Client: My target is ThiS, a small sulfur carrier in thiamine biosynthesis. Its sequence is MTTITVNGEPHHSSTQPSVADLVEKILGVRIAPDGTLPDGTTLGIAVAVNSVVIPRADWGHEHLVDEDAVEIVSATQGG

My starting antibody Fv is VH: EVQLQQSGAELVKPGASVKLSCTASGFTLTGYPIHWVKQRPEQGLEWIGRIDAKYGLTKYDPKFQGKATITADTSSNSAYLQLSSLTSEDTAVYYCSRISYRKPEDYWGQGTLVTVSA VL: DIQMTQSPSSLSASLGGKVTITCKASQDIFGLLAWYQHKPGKGPRLLIHYGSRLQPGIPSRFSGSGSGRDYSFSISNLEPEDIATYYCLQVYDPWTFGGGTKLEIK

Co-folded model of the target and the binder:
């Protein structure tokens, strides 16, 4: 049982999810371990764990543990 | 200790292909994406691409599509960079690298010089 | 693709002095910017990650700052071993190096 917060709200999992697993669950989308969608595009979000943003390539390798604080934020537009 | 050990220098002719290796010790190759980087004196450092051996995923900079092929062999704990249709522009030092972000750690191979000469 | 613009391309400075190098990203990279030192015959050496976090074993005379798109790197109390080329690298998606800054010490 893994208990984390996502944007300040409690979240529970019976397994130790990766960041990719969490994004799939929270957003209801299929996502590859490198953060790509089935059509090859990416979501316009960033994911931080304990104030450390996780590069997309590492979403399938970064596993969440009890008490991790996860923030999912929209990417800021350049213009 | 974590190390990335790269294969030795290559002297090759234009038009040929070359395959460079990067062998991991102190960690399992499937635990991290492995990146490849090209270094030329006047062009600096350029990212070529990466492989995620656990999931069988690759990604390339568009400039290297068709030029570079990145593969891995989990049984030998090694990643490979193949360069095809070699030209003088491929003369460079090539590095493999692994970076971890939550517990930031940074490992680079020693580099492999490829010289393309007629 | 995220573009990284690094300035200046070269610097000349005195021993004991201070230099500053900048990198600008074409979009927000969420602080996922590293600074590397590269010397001929050696692999790149990570100095700073997350824009400002000094790697263990790196002297405190190296520093970094910035957020969003705009990042700065400084070396104070310049020493002869600081002669190198310095690169920024964004690692948010996928990787993009800045063009580099050659540092000479006169």
């Amino acid at each position: 049982m893994t208990t984390i917060t996502v944007n300040g709200e409690p979240h529970h999992s019976s397994t130790q999810p990766s960041v990719a697993d969490l994004v799939e669950k929270i957003l209801g989308v299929r996502i590859a371990p490198d953060g790509t969608l089935p059509d090859g595009t990416t979501l316009g979000i960033a994911v931080a764990v304990n104030s450390v943003v996780i590069p997309r390539a590492d979403w399938g390798h970064e596993h969440l543990v009890d008490e991790d604080a996860v923030e999912i934020v929209s990417a800021t537009q350049g213009g | 200790e974590v190390q990335l050990q790269q294969s030795g220098a290559e002297l090759v002719k234009p038009g040929a292909s070359v395959k460079l290796s990067c062998t991991a010790s102190g960690f399992t190759l499937t635990g991290y994406p492995i990146h490849w980087v090209k270094q030329r004196p006047e062009q600096g450092l350029e990212w070529i691409g990466r492989i995620d051996a656990k999931y069988g995923l690759t990604k390339y900079d568009p400039k290297f599509q068709g030029k570079a092929t990145i593969t891995a062999d989990t049984s030998s704990n090694s990643a490979y960079l193949q360069l095809s249709s070699l030209t003088s522009e491929d003369t460079a030092v090539y590095y493999c690298s692994r970076i971890s972000y939550r517990k930031p750690e940074d490992y680079w191979g020693q580099g492999t010089l490829v010289t393309v000469s007629a | 693709d995220i573009q990284m613009t690094q300035s200046p391309s070269s610097l000349s400075a005195s021993l004991g002095g201070k230099v500053t190098i900048t990198c600008k990203a074409s979009q927000d990279i969420f602080g996922l910017l590293a600074w590397y030192q590269h010397k001929p015959g050696k692999g790149p050496r990570l100095l700073i990650h997350y824009g400002s976090r000094l790697q263990p074993g790196i002297p405190s005379r190296f520093s970094g700052s910035g957020s969003g798109r705009d990042y700065s790197f400084s070396i104070s109390n310049l020493e002869p071993e600081d002669i190198a080329t310095y690169y920024c690298l964004q690692v948010y998606d996928p990787w993009t190096f800045g063009g580099g800054t050659k540092l000479e010490i006169k």

Where does it sit?

Consultant: In the model, VL covers a hydrophobic patch around the target's Ala46, Val53 and Pro55 and reaches Arg56 on a short helix. VH meets the loops carrying Pro33, Asp34, His61 and Glu62. All structures and outcomes here come from comparing computed predictions, not from measurement. Numbering is sequential along each chain, and residues without a VH or VL label are the target's.

Client: Do VH G31N, VH Y55I and VL Y92D together help or hinder predicted binding?

Consultant: They hinder it greatly. Originally, VH Gly31 hydrogen-bonds through its backbone to His61, VH Tyr55 to the Gly60 backbone, and VL Tyr92 to Arg56 and the Ile45 backbone. The variant has no reliable placement, so I can't apportion blame. The starting design remains the current lead.

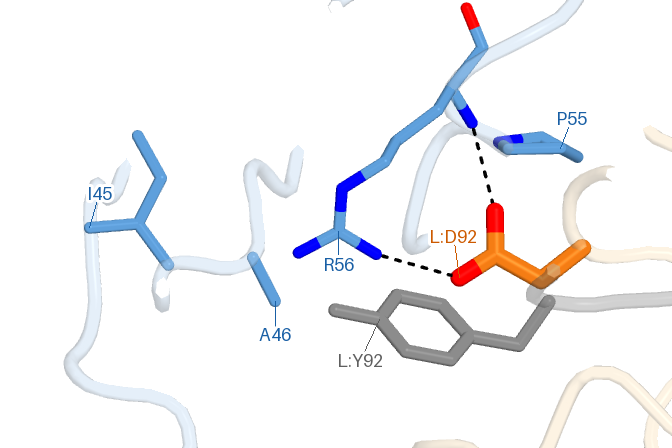
VL Y92D near Ile45, Ala46 and Arg56, with the old side chain gray, the new one orange and target residues blue, as in all close-ups. Throughout, dashed lines are the polar contacts of just the one model drawn; some don't hold up in repeat predictions, and the text doesn't count them.

Client: Does VH G31L alone gain or lose predicted affinity?

Consultant: It loses a great deal. The model no longer settles on a binding position. Leucine is bulkier and less flexible than glycine and might disturb the backbone bond to His61 in this setting, but no contacts confirm that.

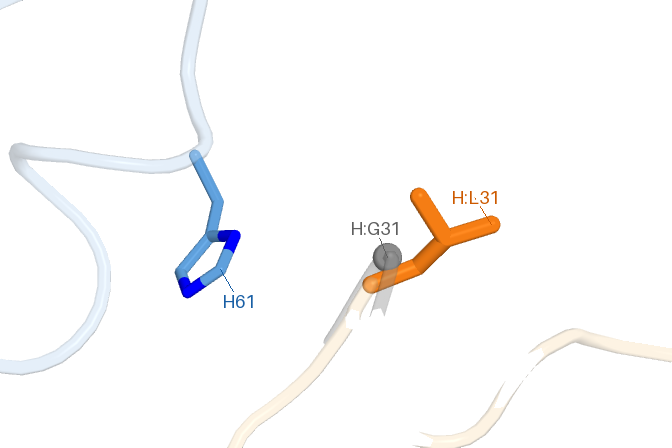
VH G31L beside His61.

Client: True or false: VL P94E is predicted to bind less tightly than the current lead.

Consultant: False; it is predicted to bind more tightly, and becomes the current lead. VL Pro94 in CDR-L3 has no stable contact, and the glutamate only grazes Ala57. VH Pro33 and VH Arg50 actually lose touch with Ala57, so the contacts don't explain the gain.

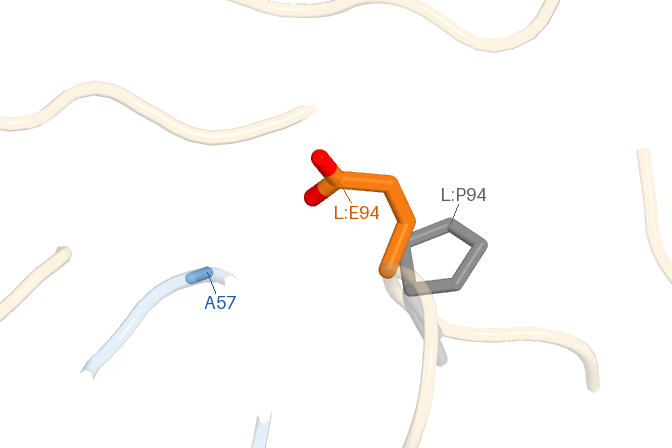
VL P94E beside Ala57.

Client: What's your verdict on VH D52L?

Consultant: A predicted hindrance, so it is dropped. VH Asp52 in CDR-H2 hydrogen-bonds to His61. Leucine rests against His61, Pro33 and Asp34 but cannot make that bond. VH Gly31 and VH Lys54 also release His61, while VH Thr30 and VH Tyr55 pick it up. I infer that the histidine prefers a polar partner here.

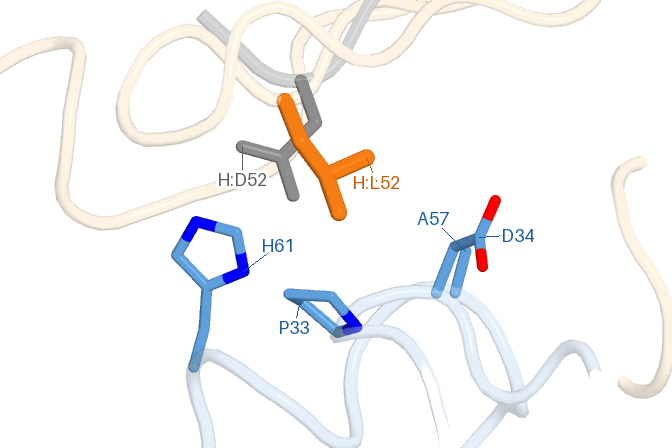
VH D52L among Pro33, Asp34, Ala57 and His61.

Client: Does predicted affinity rise or fall with VH L57F, VH K59N and VL F30Y?

Consultant: It falls steeply. In the current lead, VH Leu57 lies against Pro33 and Asp34, VH Lys59 brushes Asp34, and VL Phe30 covers Ala46, Val53, Val73 and Ala75. A hydroxyl may suit that greasy patch poorly, but with no dependable model of this complex, any of the mutations could be responsible.

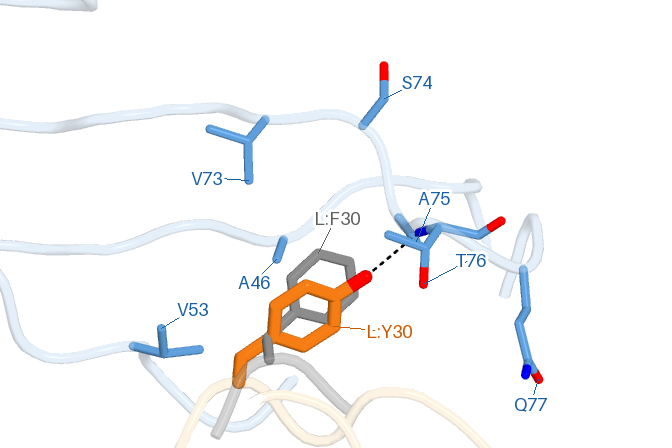
VL F30Y near Ala46, Val53, Val73 and Ala75.

Client: True or false: VH P33L, VH R50K and VH K59G weaken predicted binding.

Consultant: True, and severely. VH Leu33 keeps the proline's contact with His61 but trades Asp58 for Ala57. VH Lys50 touches Ala57 instead of forming the arginine's salt bridge with Asp34, and VH Gly59 contacts nothing steadily. Leaving Asp34 without a positive partner is a plausible cost, though this step doesn't isolate it.

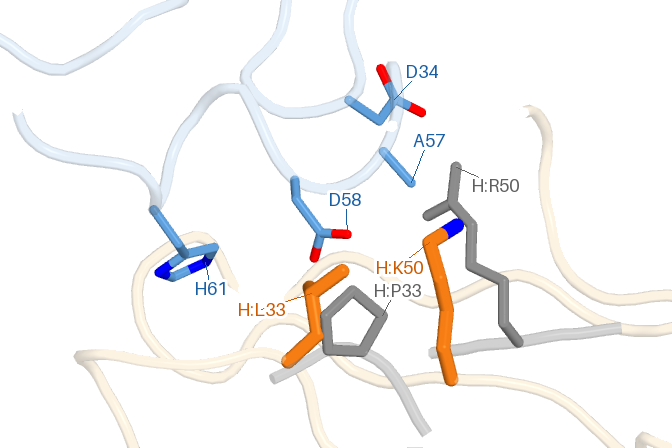
VH P33L and VH R50K near Asp34, Ala57, Asp58 and His61.

Client: Are VH L57I, VH R102L and VL Y92K a help or a hindrance?

Consultant: A major hindrance in the prediction, which yields no trustworthy arrangement. VH Leu57 is reshaped beside Pro33, and VH Arg102 in CDR-H3 gives up the charge that pairs with Glu62. Replacing VL Tyr92 with lysine brings a positive charge near Arg56. Either charge change could hurt.

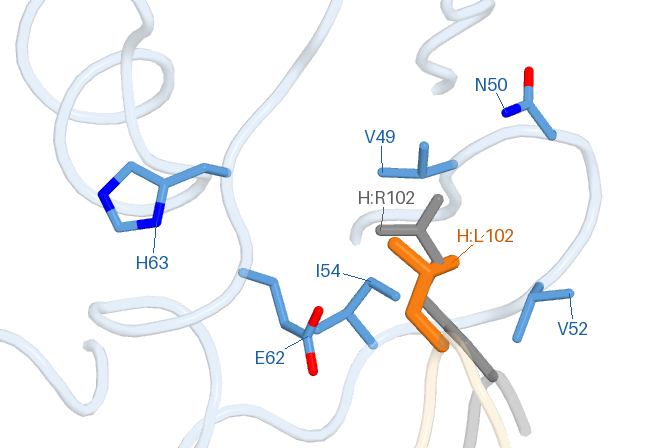
VH R102L near Val52, Ile54 and Glu62.

Client: Would VH G31L, VH I99M and VH P104G gain or lose affinity?

Consultant: They gain predicted affinity, and all join the current lead. VH Leu31 keeps the backbone bond to His61. VH Met99 just reaches Asp58, unlike the isoleucine, while VH position 104 has no steady contact before or after. The contacts offer little explanation, though glycine may let CDR-H3 relax. Since VH G31L alone fares badly in the starting design, its effect apparently depends on the other residues present.

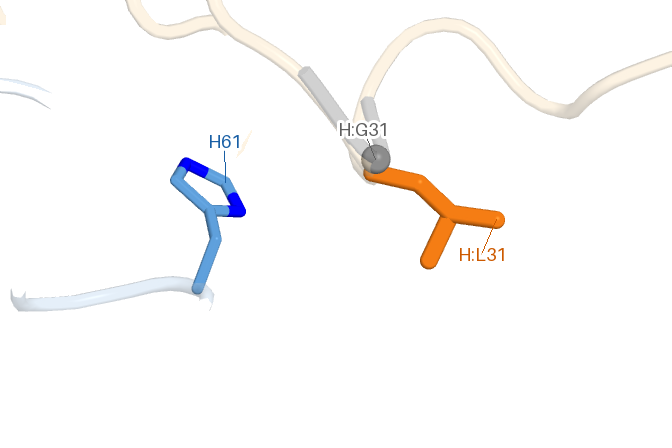
VH G31L next to His61.

Client: True or false: VH P33V, VH D52T and VL Y92I give looser predicted binding.

Consultant: True, far looser. VH Pro33 and VH Asp52 both meet His61 in the current lead, and isoleucine lacks the ring and hydroxyl that VL Tyr92 brings beside Ile45 and Ala46. Both regions change at once, and the model finds no convincing fit to separate their effects.

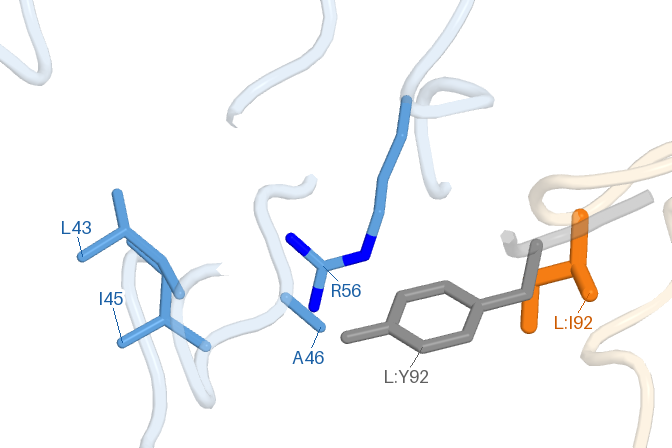
VL Y92I near Ile45, Ala46 and Arg56.

Client: How do you judge VH S100R with VL L33G and VL R53L?

Consultant: A predicted help, and all are carried forward. VH Ser100 has no lasting contact, whereas arginine forms a salt bridge with Glu62. VH Tyr32 also settles against Asp58 and His61 and hydrogen-bonds to Glu62. Neither VL position steadily touches the target before or after. The new charge pair is the likeliest contributor, but the credit belongs to the set.

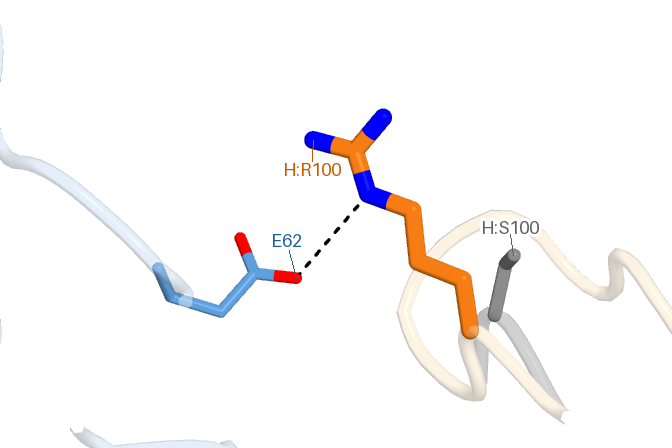
VH S100R beside Glu62.

Client: Is predicted affinity gained or lost with VH Y32N, VH K59N and VH M99R?

Consultant: Lost, by a wide margin. VH Asn32 only skims Asp58 and His61 and lacks the tyrosine's bond to Glu62. VH Lys59, which by now pairs with Asp34 and hydrogen-bonds to Thr36, loses both as asparagine. VH Arg99 finds no stable partner, and VH Arg100 loses its salt bridge. The shorter side chains probably cannot reach the acidic residues well.

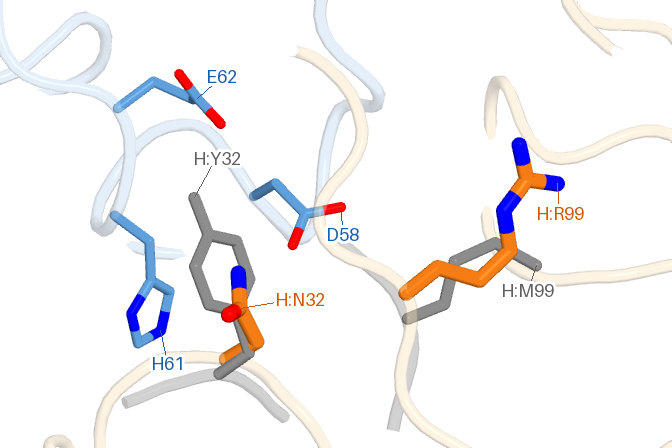
VH Y32N and VH M99R near Asp58, His61 and Glu62.

Client: True or false: VH L31V, VH D52H and VH Y55L should bind less tightly.

Consultant: True; predicted binding is much weaker. VH Val31 loses the backbone bond to His61. VH His52 leaves His61 for Pro33, Asp34 and the Ala57 backbone. VH Leu55 keeps Pro33 but loses the tyrosine's hold on Gly60 and His61. Together they appear to dismantle the cradle around the target's histidine.

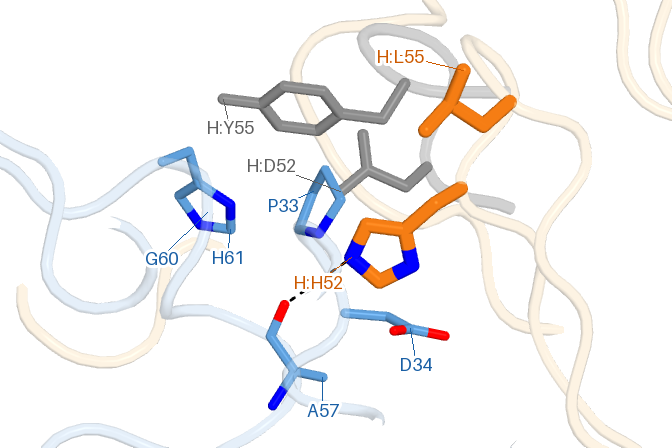
VH D52H and VH Y55L among Pro33, Asp34, Ala57, Gly60 and His61.

Client: Does VL Y50R help or hinder?

Consultant: It hinders predicted binding. VL Tyr50 in CDR-L2 lies over Val52 and Val53 and hydrogen-bonds to the Val53 backbone. Arginine retains only Val52, and VH Tyr32 loses its contacts too. A ring with a polar tip seems better suited to these valines than a flexible, charged chain.

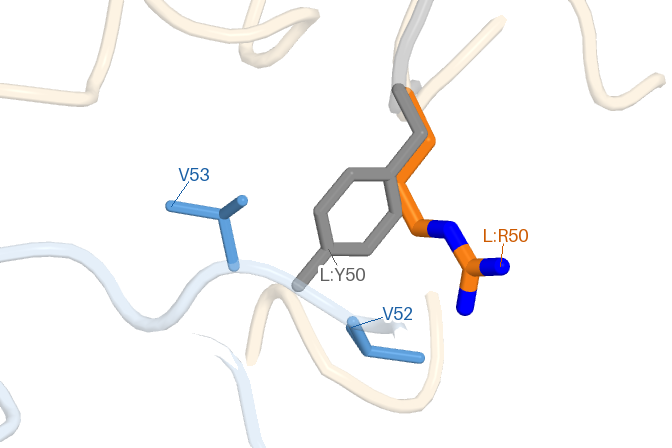
VL Y50R beside Val52 and Val53.

Client: Does VL L32N raise or lower predicted affinity?

Consultant: It lowers it sharply. VL Leu32 in CDR-L1 nestles against Val53 and Pro55. Asparagine keeps Pro55 and adds a hydrogen bond to the Val53 backbone, but gives up the nonpolar contact with that valine, and VH Tyr32 again disengages. The new bond probably cannot repay the lost hydrophobic cover.

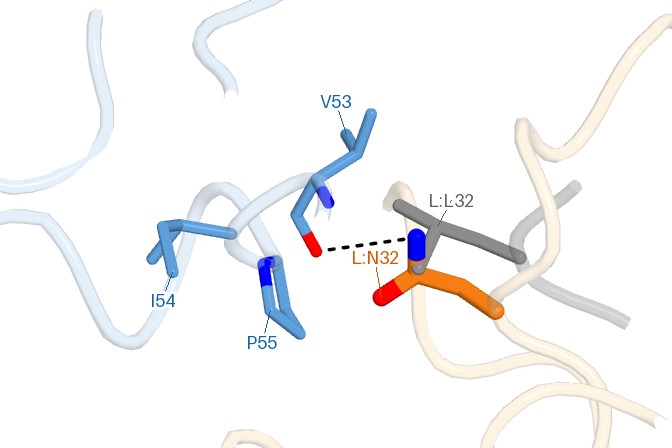
VL L32N near Val53, Ile54 and Pro55.

Client: True or false: VL V91L is expected to bind less tightly.

Consultant: True, it is predicted to be weaker. VL Val91 in CDR-L3 sits against Pro55, whereas the larger leucine makes only glancing contact with Pro55 and Arg56. VH Tyr32 lets go here as well. Both residues are hydrophobic, so shape is the likely issue.

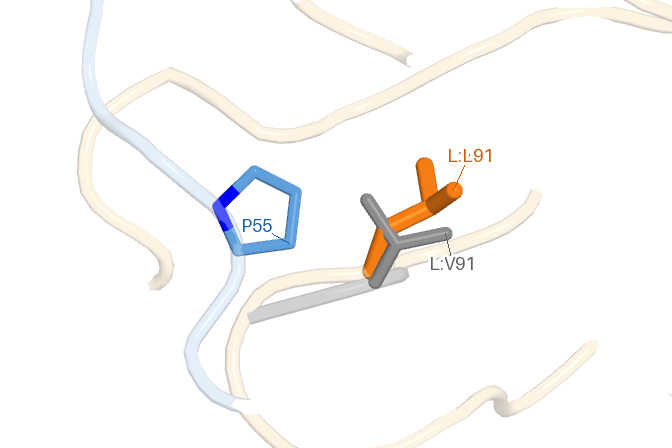
VL V91L beside Pro55.

Client: And your verdict on VH R100M?

Consultant: A predicted hindrance. Methionine still touches Glu62 but cannot form the salt bridge, and VH Tyr32 loses Asp58, His61 and Glu62. This single mutation supports a role for the positive charge. However, VH Tyr32 also detaches with the single VL mutations, so its hold may simply be fragile.

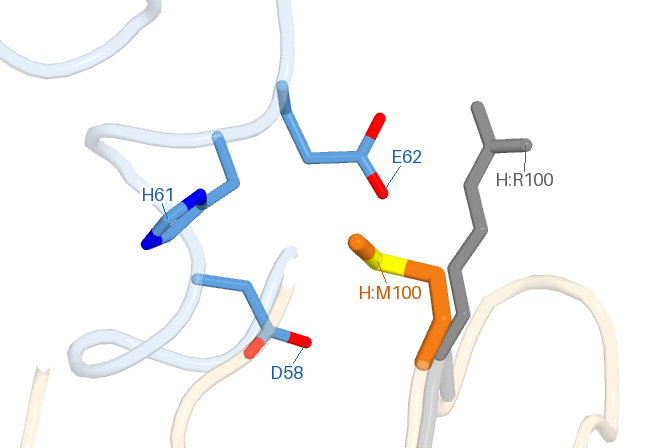
VH R100M near Asp58, His61 and Glu62.

Client: Which design comes out best?

Consultant: The one carrying VH G31L, I99M, S100R and P104G with VL L33G, R53L and P94E. It is predicted to bind far better than the start, with a confidently modelled interface. Its sequence is VH: EVQLQQSGAELVKPGASVKLSCTASGFTLTLYPIHWVKQRPEQGLEWIGRIDAKYGLTKYDPKFQGKATITADTSSNSAYLQLSSLTSEDTAVYYCSRMRYRKGEDYWGQGTLVTVSA VL: DIQMTQSPSSLSASLGGKVTITCKASQDIFGLGAWYQHKPGKGPRLLIHYGSLLQPGIPSRFSGSGSGRDYSFSISNLEPEDIATYYCLQVYDEWTFGGGTKLEIK

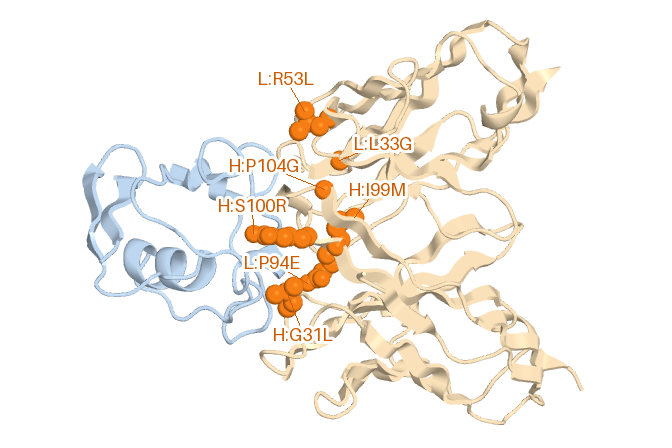
The whole final complex, target pale blue and binder pale orange, with side chains that differ from the start as orange spheres.

Client: So what does this target want from a binder?

Consultant: Around Val52, Val53 and Pro55, the predictions favor closely fitting hydrophobic and aromatic side chains: VL Leu32, VL Val91 and VL Tyr50. They also favor positive charge at VH Arg100 for Glu62, and a hydrogen-bonding partner at VH Asp52 for His61.

Other contacts look worth keeping, though the evidence comes from grouped mutations. VH Arg102 pairs with Glu62, and VH Arg50 and VH Lys59 with Asp34. VH Tyr32 and VH Tyr55 flank His61, VL Phe30 covers the Ala46 patch, and VL Tyr92 spans Ile45 and Arg56.

The predictions disfavor polar or charged replacements over the valines, extra bulk against Pro55, and trading the bonds to His61 or Glu62 for nonpolar contact. The gains they favor come from combinations that keep these anchors and mostly alter positions with little previous contact.